Researcher: How does a nanobody grip a patch of helices and loops where several arginines sit among leucines and exposed backbone? Charged and polar groups need partners to replace the water they lose, while hydrocarbon needs cover. The target is UPF0235 protein AM324_05585 from Candidatus Thorarchaeota archaeon SMTZ1-83, possibly just one domain of it.

Target sequence: MEGWMFSLMFRHAVWENKEGTFIRITARPKSKSRELVLSLEDESLVVNLTSPAREGKANTELLKRLSRLLGVSGGRVSLVSGHKSKGKTVFIEGLTAEQVLRILQEVTNDK

Starting nanobody: EVQLVESGGGLVQAGGSLRLSCVASGITISSHRMAWYRQPPGNERDWVATIDSDRIDYADSVKGRFTVSRDNAKNTLYLQMNSLEPEDTATYYCWDSDTAIWGQGTLVTVSS

Modelled complex:
């Protein structure tokens, strides 16, 4: 009901259109951390991935773990850009930026 | 004050069934995006299922075994868990996405 003004602070990292929400990702491959989300920053969500950054393994891990974090089936999460880069953009069908940010805030604040 | 209270957890043998309940107070959940998450001992919280209006999504590991339902008259969300396996052992949490409120959790232990 009440809007969270959180989206104004992270407008470069998370933004929406009428079909869903984009998230700018900075990926850290070969991480020993079990936690997906390291931090939510102005320009990107910084994530830990255990897979190497080759042959799409890190991308597959990212999409699978992000769908689980956001509570949507895998078909609702897609990689839009950055297939060979640490800087990636993903799209989440059917969630608003406020919904995505609320989930991300919960994960980062729960520490 | 908004509260979500889970119940129905316990000890069950592999192959058994349990039904978890999540009773909401302070809000009406009939139109809310609600989810079940679980936290296995020593591991991070992991998504189980989401209900959003008419759409229900399940994690691959529980699809076909678990069913989410909602009883609006009782303001209650359910998780029916069938064909339970030891890897289903976890504390199960109810979550309201619209309010960002978690329940306190209910422990499910599946013995072999």
């Amino acid at each position: 009901m009440e809007g969270w003004m959180f989206s104004l602070m992270f407008r470069h990292a998370v933004w929406e259109n009428k079909e869903g929400t984009f998230i700018r990702i900075t990926a850290r491959p070969k991480s020993k951390s079990r936690e997906l989300v390291l931090s939510l920053e102005d320009e990107s969500l910084v994530v830990n991935l255990t897979s190497p950054a080759r042959e799409g393994k890190a991308n597959t891990e990212l999409l699978k773990r992000l769908s689980r974090l956001l509570g949507v089936s895998g078909g609702r999460v897609s990689l839009v850009s950055g297939h060979k880069s640490k800087g990636k953009t993903v799209f989440i069908e059917g969630l608003t930026a406020e919904q995505v940010l609320r989930i991300l805030q919960e994960v980062t604040n729960d520490k | 004050e908004v509260q979500l209270v889970e119940s129905g957890g316990g000890l069950v043998q592999a192959g058994g069934s349990l039904r978890l309940s999540c009773v909401a107070s302070g809000i009406t959940i009939s139109s809310h995006r609600m989810a079940w998450y679980r936290q296995p001992p020593g591991n991070e919280r992991d998504w189980v299922a989401t209900i959003d209006s008419d759409r229900i999504d399940y994690a691959d590991s529980v699809k076909g075994r678990f069913t989410v339902s909602r009883d609006n008259a009782k303001n209650t969300l359910y998780l029916q868990m069938n064909s339970l396996e030891p890897e289903d052992t976890a504390t199960y949490y109810c979550w309201d996405s619209d309010t960002a409120i978690w329940g306190q959790g209910t422990l499910v232990t599946v013995s072999s």

Modeller: Every structure and binding outcome here comes from computation, not measurement. Numbering runs sequentially along each chain, with no antibody scheme. The best design so far is our reference, beginning with the starting nanobody.

Researcher: The binder's Asp57, in CDR2, rests against target Ser73 and forms a salt bridge with target Arg76. If leucine in place of Asp57 were the only difference, would binding remain the same?

Modeller: No, it is predicted to fall sharply, and the mutant has no reliable docked position. Leucine branches like aspartate but carries no charge, so the lost salt bridge is the likely cause.

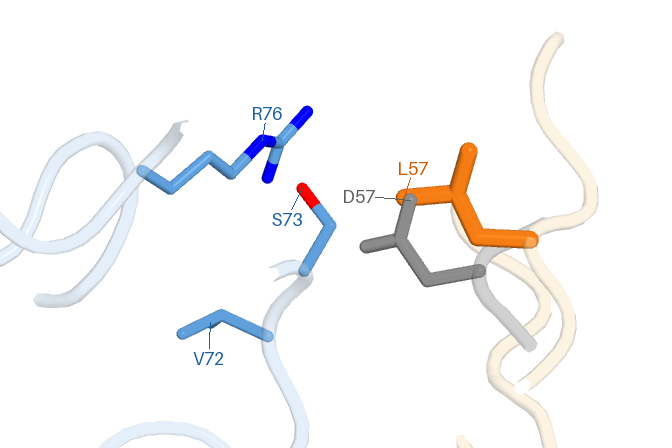
Leucine in place of Asp57 near target Val72, Ser73 and Arg76, with the old side chain gray, the new one orange and target residues blue. Each close-up shows one of several predicted models, with close polar atoms joined by dashes; the text goes by what most predictions agree on, which may be fewer bonds.

Researcher: The binder's Trp95, in CDR3, lies against target Ile103. With tyrosine in place of Trp95 and glycine in place of Asp57, does it bind more or less avidly?

Modeller: Far less avidly, the prediction suggests, with no convincing complex. Glycine removes the acid and tyrosine offers a smaller ring to Ile103, so either could contribute.

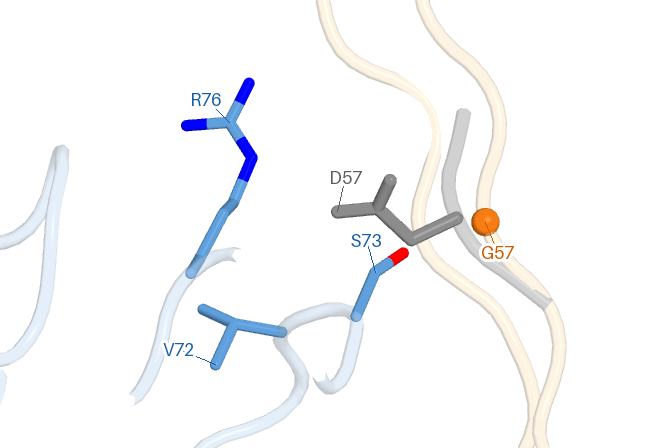
Glycine in place of Asp57, with target Val72, Ser73 and Arg76.

Researcher: The binder's Arg33, in CDR1, hydrogen bonds to the backbone of target Leu70 and Gly71 and touches Leu95. Its Thr50, in CDR2, also bonds to the Gly71 backbone. Could glutamine in place of Arg33, with isoleucine in place of Thr50, weaken the interaction?

Modeller: Yes, the model expects a large loss and cannot place the binder with confidence. Leu70 and Gly71 lie where a helix ends, and such spots usually leave carbonyls open to hydrogen-bond donors. Glutamine may fall short of them, and isoleucine has no hydroxyl.

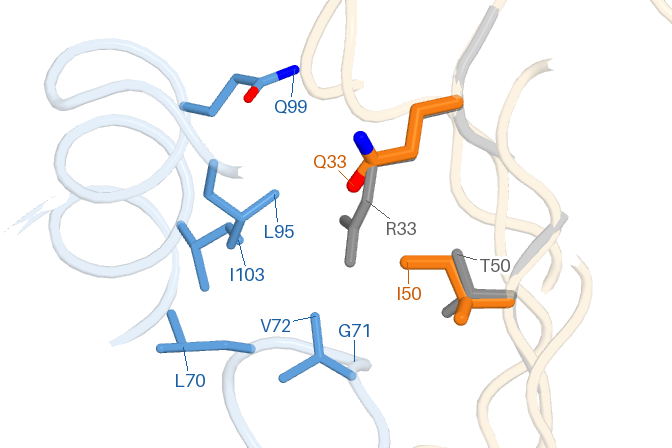
Glutamine in place of Arg33 and isoleucine in place of Thr50, overlaid on the reference pose near target Leu70, Gly71 and Leu95.

Researcher: Take the same two backbone partners. Before I order phenylalanine in place of Arg33 with leucine in place of Thr50, tell me: does that hurt binding?

Modeller: Yes, predicted binding suffers badly, and no dependable pose emerges. Neither side chain can hydrogen bond, and covering polar backbone with hydrocarbon is probably costly.

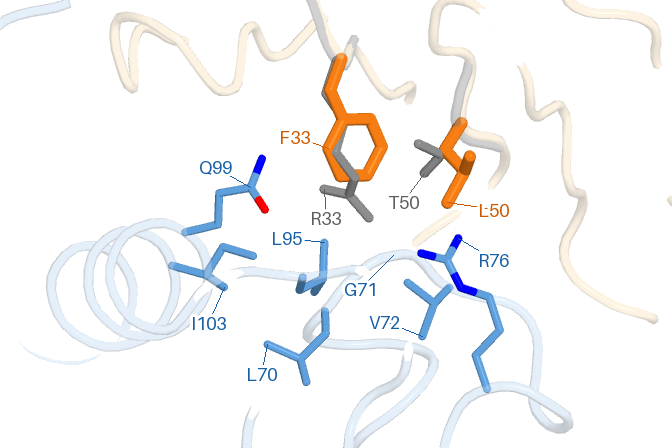
Phenylalanine in place of Arg33 and leucine in place of Thr50, overlaid on the reference pose near target Leu70, Gly71 and Leu95.

Researcher: The binder's Arg55, in CDR2, leans on target Arg76 despite their like charges. How would leucine in place of Arg55, with arginine in place of Asp57, change engagement?

Modeller: It greatly weakens modelled engagement, leaving the docking uncertain. One possible repulsion goes, but another presumably replaces the salt bridge. The leucine's own effect can't be separated out.

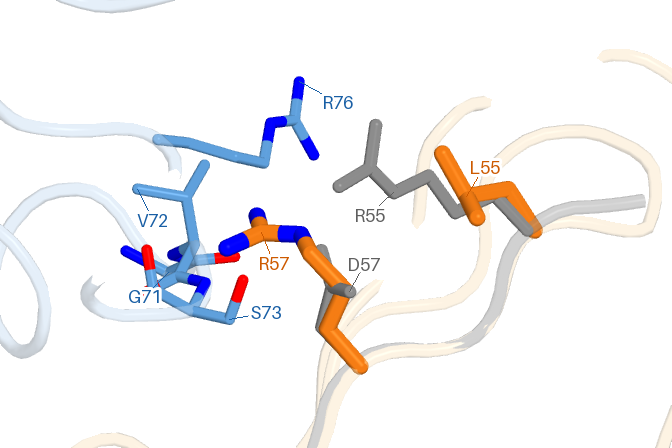
Leucine in place of Arg55 and arginine in place of Asp57, overlaid on the reference pose near target Ser73 and Arg76.

Researcher: The binder's Ser97, in CDR3, only grazes target Arg102. If aspartate in place of Ser97 and glutamate in place of Asp57, the Arg76 partner, were the only differences, would binding remain the same?

Modeller: No, it is predicted to increase, and this mutant becomes the reference. Glu57 keeps the salt bridge, lies against Arg76 and hydrogen bonds to both the side chain and backbone of Ser73, probably thanks to its extra methylene. The binder's Trp47 now touches Ser73 too. Asp97 forms a salt bridge with Arg102 and bonds to it through its own backbone, while the binder's Asp98 loses a similar backbone bond. Either change could carry the gain.

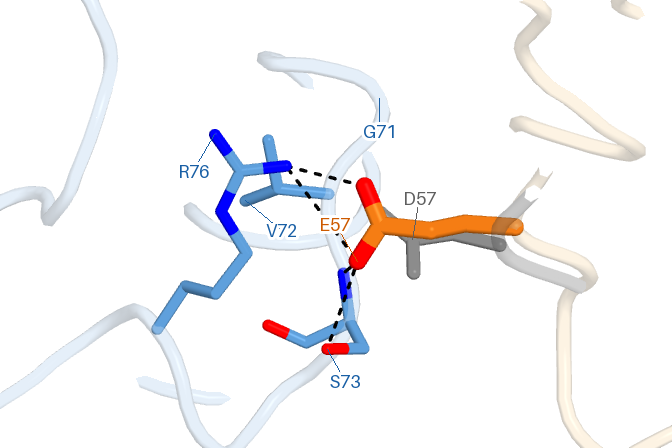
Glutamate in place of Asp57, with target Gly71, Val72, Ser73 and Arg76.

Researcher: With lysine in place of Arg33, at the helix end, and aspartate in place of Glu57, beside Ser73 and Arg76, does the binder hold more or less avidly?

Modeller: Much less avidly, it seems; the model finds no settled complex. Both charges are preserved, so geometry probably matters. Lysine lacks arginine's broad fan of donors, and aspartate has less reach.

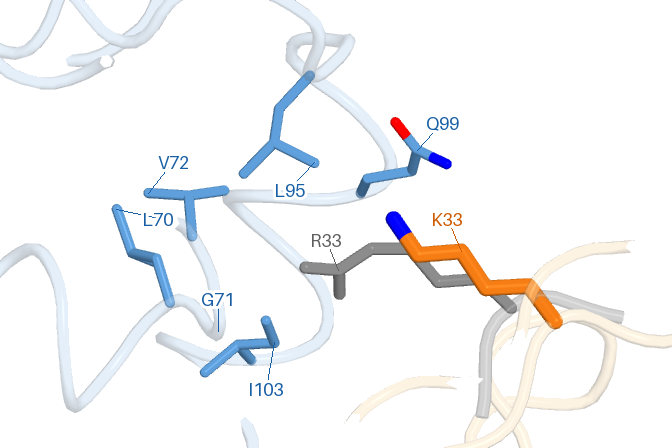
Lysine in place of Arg33, near target Leu70, Gly71 and Leu95.

Researcher: The binder's Asp98, in CDR3, now just brushes target Arg102. Could glycine in place of Asp98, together with lysine in place of Arg33, weaken the interaction?

Modeller: Yes, a steep drop is expected, with no trustworthy pose. Lysine recurs here with Glu57 intact, which casts suspicion on it, though glycine might also loosen CDR3.

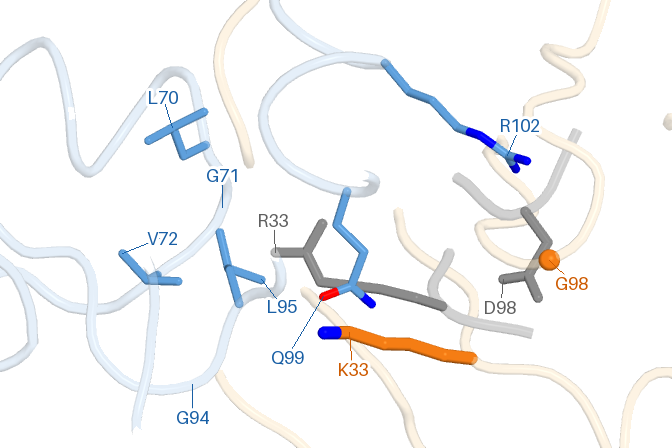
Lysine in place of Arg33 and glycine in place of Asp98, near target Leu70, Gly71 and Arg102.

Researcher: Glu57 holds both target Ser73 and Arg76. Before lysine in place of Glu57 goes on the order sheet, does it hurt binding?

Modeller: Yes, severely in the prediction, and the binder has no clear placement. This single change reverses the charge facing Arg76, likely turning attraction into repulsion.

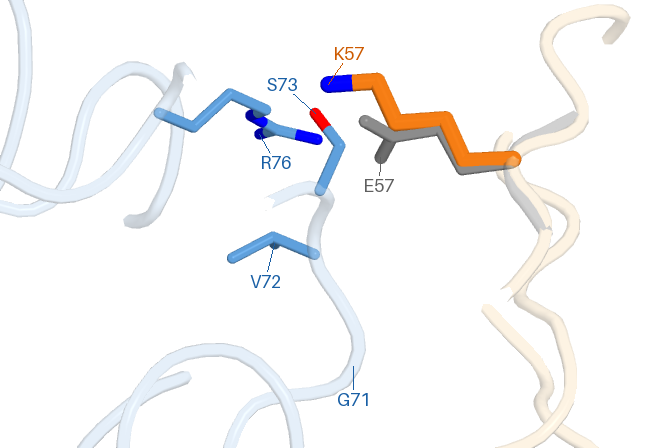
Lysine in place of Glu57, overlaid on the reference pose near target Ser73 and Arg76.

Researcher: The binder's Thr28, in CDR1, has no lasting contact with the target, and Asp98 hardly meets Arg102. How would aspartate in place of Thr28, with glutamine in place of Asp98, change engagement?

Modeller: It strengthens predicted engagement, so both changes carry into the new reference. Asp28 still makes no lasting contact, and Gln98 only skims Arg102. The contacts don't explain this gain.

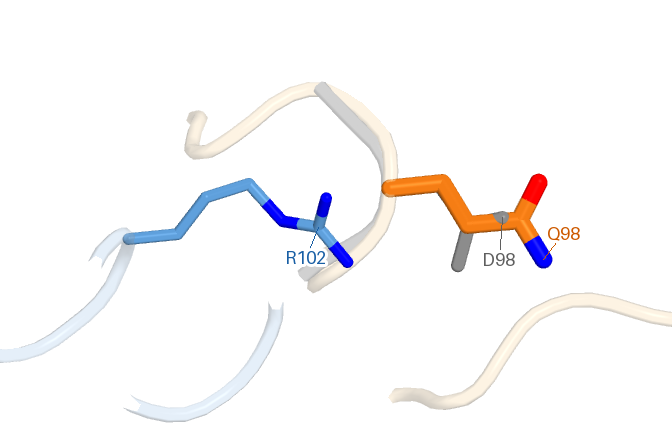
Glutamine in place of Asp98, beside target Arg102.

Researcher: If valine in place of Arg33, the backbone donor, and tryptophan in place of Gln98, at the fringe of Arg102, were the only differences, would binding remain the same?

Modeller: No, computed binding drops steeply, without a credible complex. Valine's side chain cannot bond to the target backbone, and tryptophan's bulk may be a separate problem.

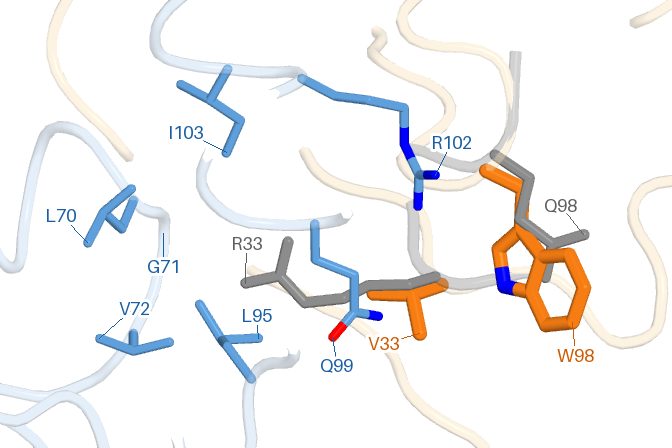
Valine in place of Arg33 and tryptophan in place of Gln98, overlaid on the reference pose near target Leu70, Gly71 and Arg102.

Researcher: The binder's Glu57 and Asp97 pair with target Arg76 and Arg102. With aspartate in place of Glu57 and serine in place of Asp97, is binding more or less avid?

Modeller: Far less avid, by the prediction, and the docking is unresolved. Restoring these starting residues presumably gives up the bonds to Ser73 and the bridge to Arg102. Yet the starting design has a pose with both, so the contacts are only part of the explanation.

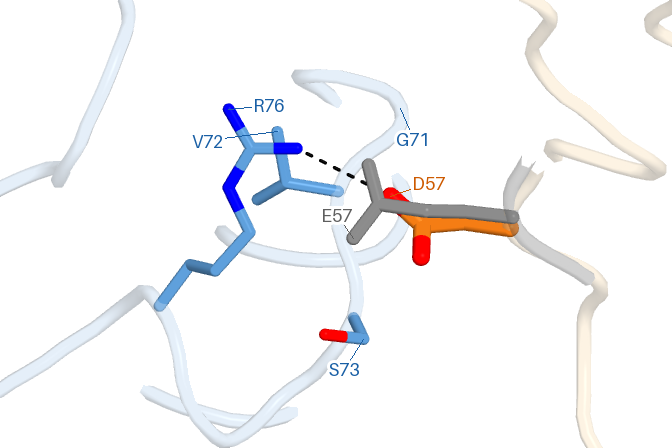
Aspartate in place of Glu57, with target Gly71, Val72, Ser73 and Arg76.

Researcher: The binder's Ala100, in CDR3, lightly touches target Arg102 and Glu106. Could proline in place of Ala100, with leucine in place of the salt-bridging Asp97, weaken the interaction?

Modeller: Yes, it likely weakens it greatly, although the model does give a pose. Leu97 meets target Ile103, Pro100 sits against Arg102 and Glu106, and the binder's Tyr37 gains a bond to the backbone of target Arg68. But position 97 loses both its salt bridge and its backbone bond to Arg102. The added packing may not repay those polar contacts, or proline may strain the loop.

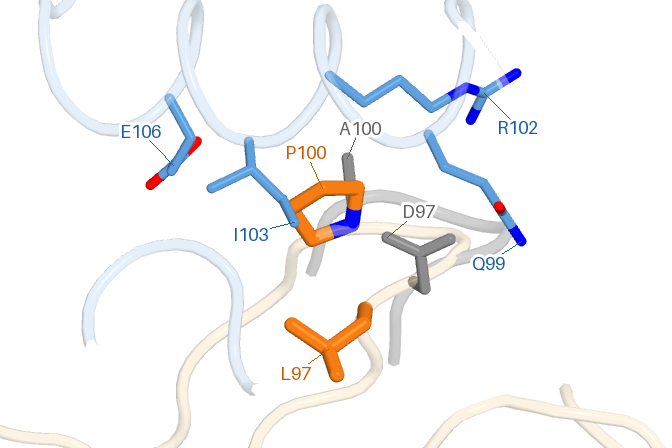
Leucine in place of Asp97 and proline in place of Ala100, near target Arg102, Ile103 and Glu106.

Researcher: Thr50 bonds to the backbone of target Gly71. Before I order glycine in place of Thr50, does it hurt binding?

Modeller: Yes, predicted binding suffers heavily, with no firm pose. This change stands alone, so the threonine itself matters, probably through its hydroxyl and perhaps by keeping its strand in shape.

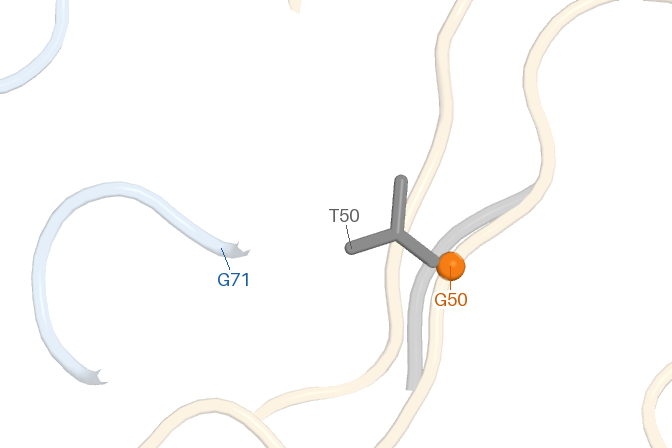
Glycine in place of Thr50, beside target Gly71.

Researcher: How would glutamate in place of Arg33 and serine in place of Thr50, both bonded to that same backbone, change engagement?

Modeller: Modelled engagement becomes much weaker, and the binder's position is doubtful. Glutamate would point an acid at carbonyl oxygens, a likely mismatch. Serine keeps a hydroxyl, but this pair can't show whether that suffices.

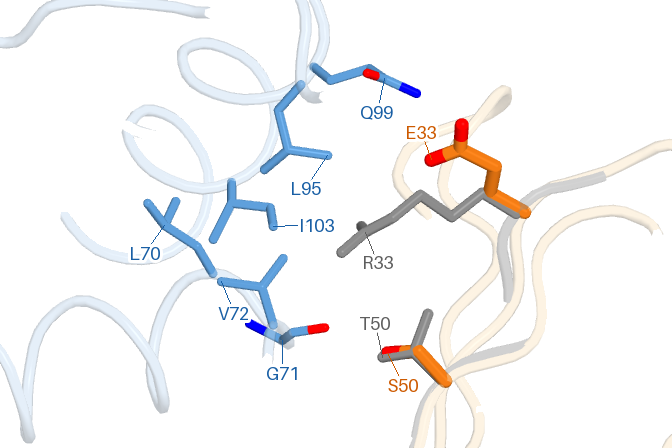
Glutamate in place of Arg33 and serine in place of Thr50, overlaid on the reference pose near target Leu70, Gly71 and Leu95.

Researcher: The binder's Arg55 and Glu57 both face target Arg76. If tyrosine in place of Arg55 and tryptophan in place of Glu57 were the only differences, would binding remain the same?

Modeller: No, it is expected to fall a long way, with no well-defined complex. Aromatic rings can stack on arginine, but here they apparently cannot replace the acid.

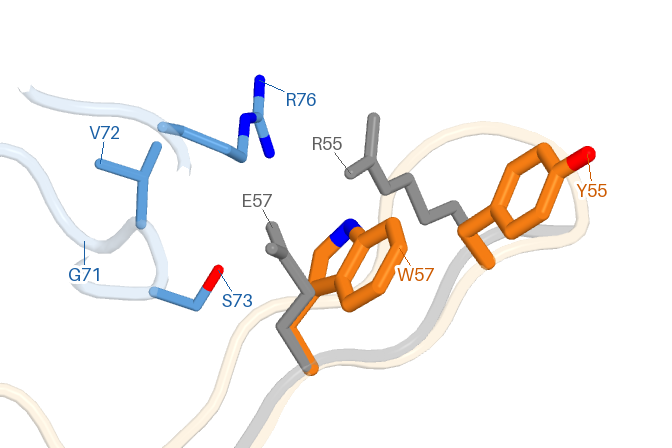
Tyrosine in place of Arg55 and tryptophan in place of Glu57, overlaid on the reference pose near target Ser73 and Arg76.

Researcher: With glutamate in place of Arg33 and aspartate in place of Glu57, the partners of target Gly71 and Arg76, does the binder hold more or less avidly?

Modeller: Much less avidly in the model, which settles on no pose. Extra negative charge might seem to suit so many arginines, but position 33 faces backbone and probably needs a donor. The shorter acid at 57 may add to the loss.

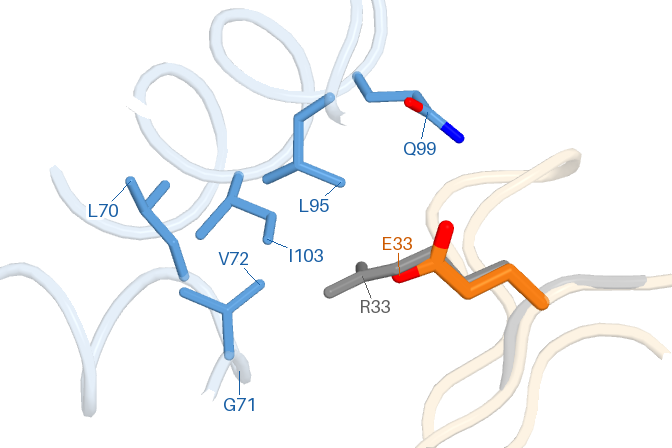
Glutamate in place of Arg33, overlaid on the reference pose near target Leu70, Gly71 and Leu95.

Researcher: Asp97 has a salt bridge and a backbone bond to target Arg102. Could asparagine in place of Asp97 weaken the interaction?

Modeller: Unlikely; it is predicted to strengthen it, and this mutant becomes the reference. Asn97 gives up the salt bridge but keeps the backbone bond, rests on target Gln99 and hydrogen bonds to its backbone. The amide can donate where a carboxylate cannot, which plausibly explains the gain. The binder's Gln98 adds a backbone bond to Arg102, and Trp95 now touches that arginine. These gains apparently also outweigh a lost bridge between the binder's Asp46 and target Arg68, and Arg33 coming close to the like-charged Arg76.

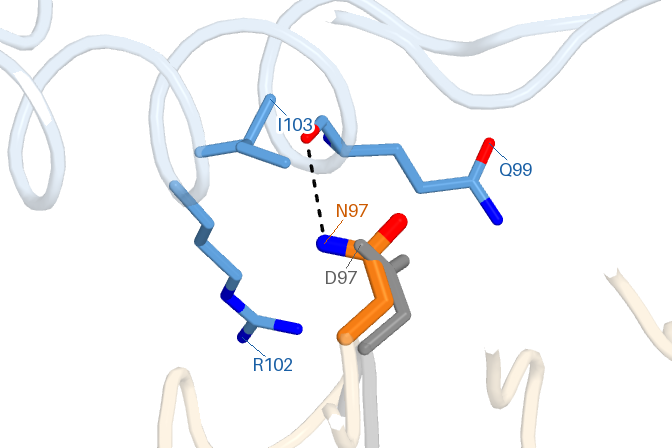
Asparagine in place of Asp97, with target Gln99, Arg102 and Ile103.

Researcher: Which design is best overall?

Modeller: That one, carrying Asp28, Glu57, Asn97 and Gln98. It is predicted to bind far better than the start, with a confidently modelled interface.

Final sequence: EVQLVESGGGLVQAGGSLRLSCVASGIDISSHRMAWYRQPPGNERDWVATIDSDRIEYADSVKGRFTVSRDNAKNTLYLQMNSLEPEDTATYYCWDNQTAIWGQGTLVTVSS

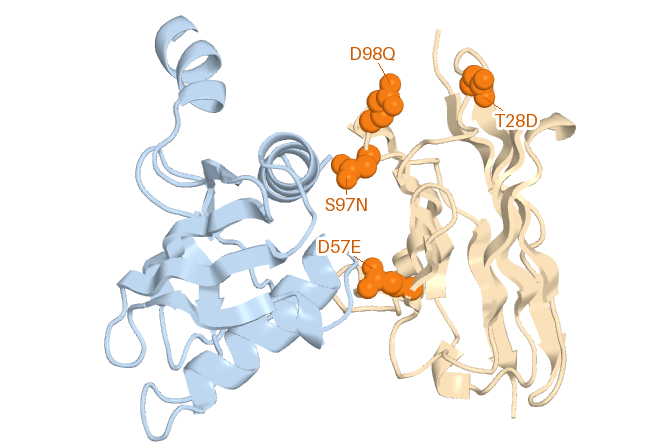
The whole final complex, with the target pale blue, the binder pale orange and side chains that differ from the start as orange spheres.

Researcher: So what does this target want from a binder?

Modeller: The predictions favor hydrogen-bond donors at the backbone of target Leu70 and Gly71, supplied by the binder's Arg33 and Thr50. Every mutant that replaces either fares much worse, though Arg33 never changes alone. They favor an acid at 57 facing target Arg76, preferably glutamate, which also reaches Ser73. At 97 they prefer a neutral amide that bonds to the Gln99 backbone over an acid paired with Arg102.

Around these, the binder's Tyr37 and Trp47 cover the target from Arg68 to Ser73, Glu44 pairs with target Arg65, and Trp95 and Trp102 lie along the helix bearing Ile103 and Glu106. Of those five, only Trp95 is varied, and never alone. The predictions argue against hydrophobic replacements for the polar anchors, a positive charge at 57, and assuming that any residue of the same charge will do.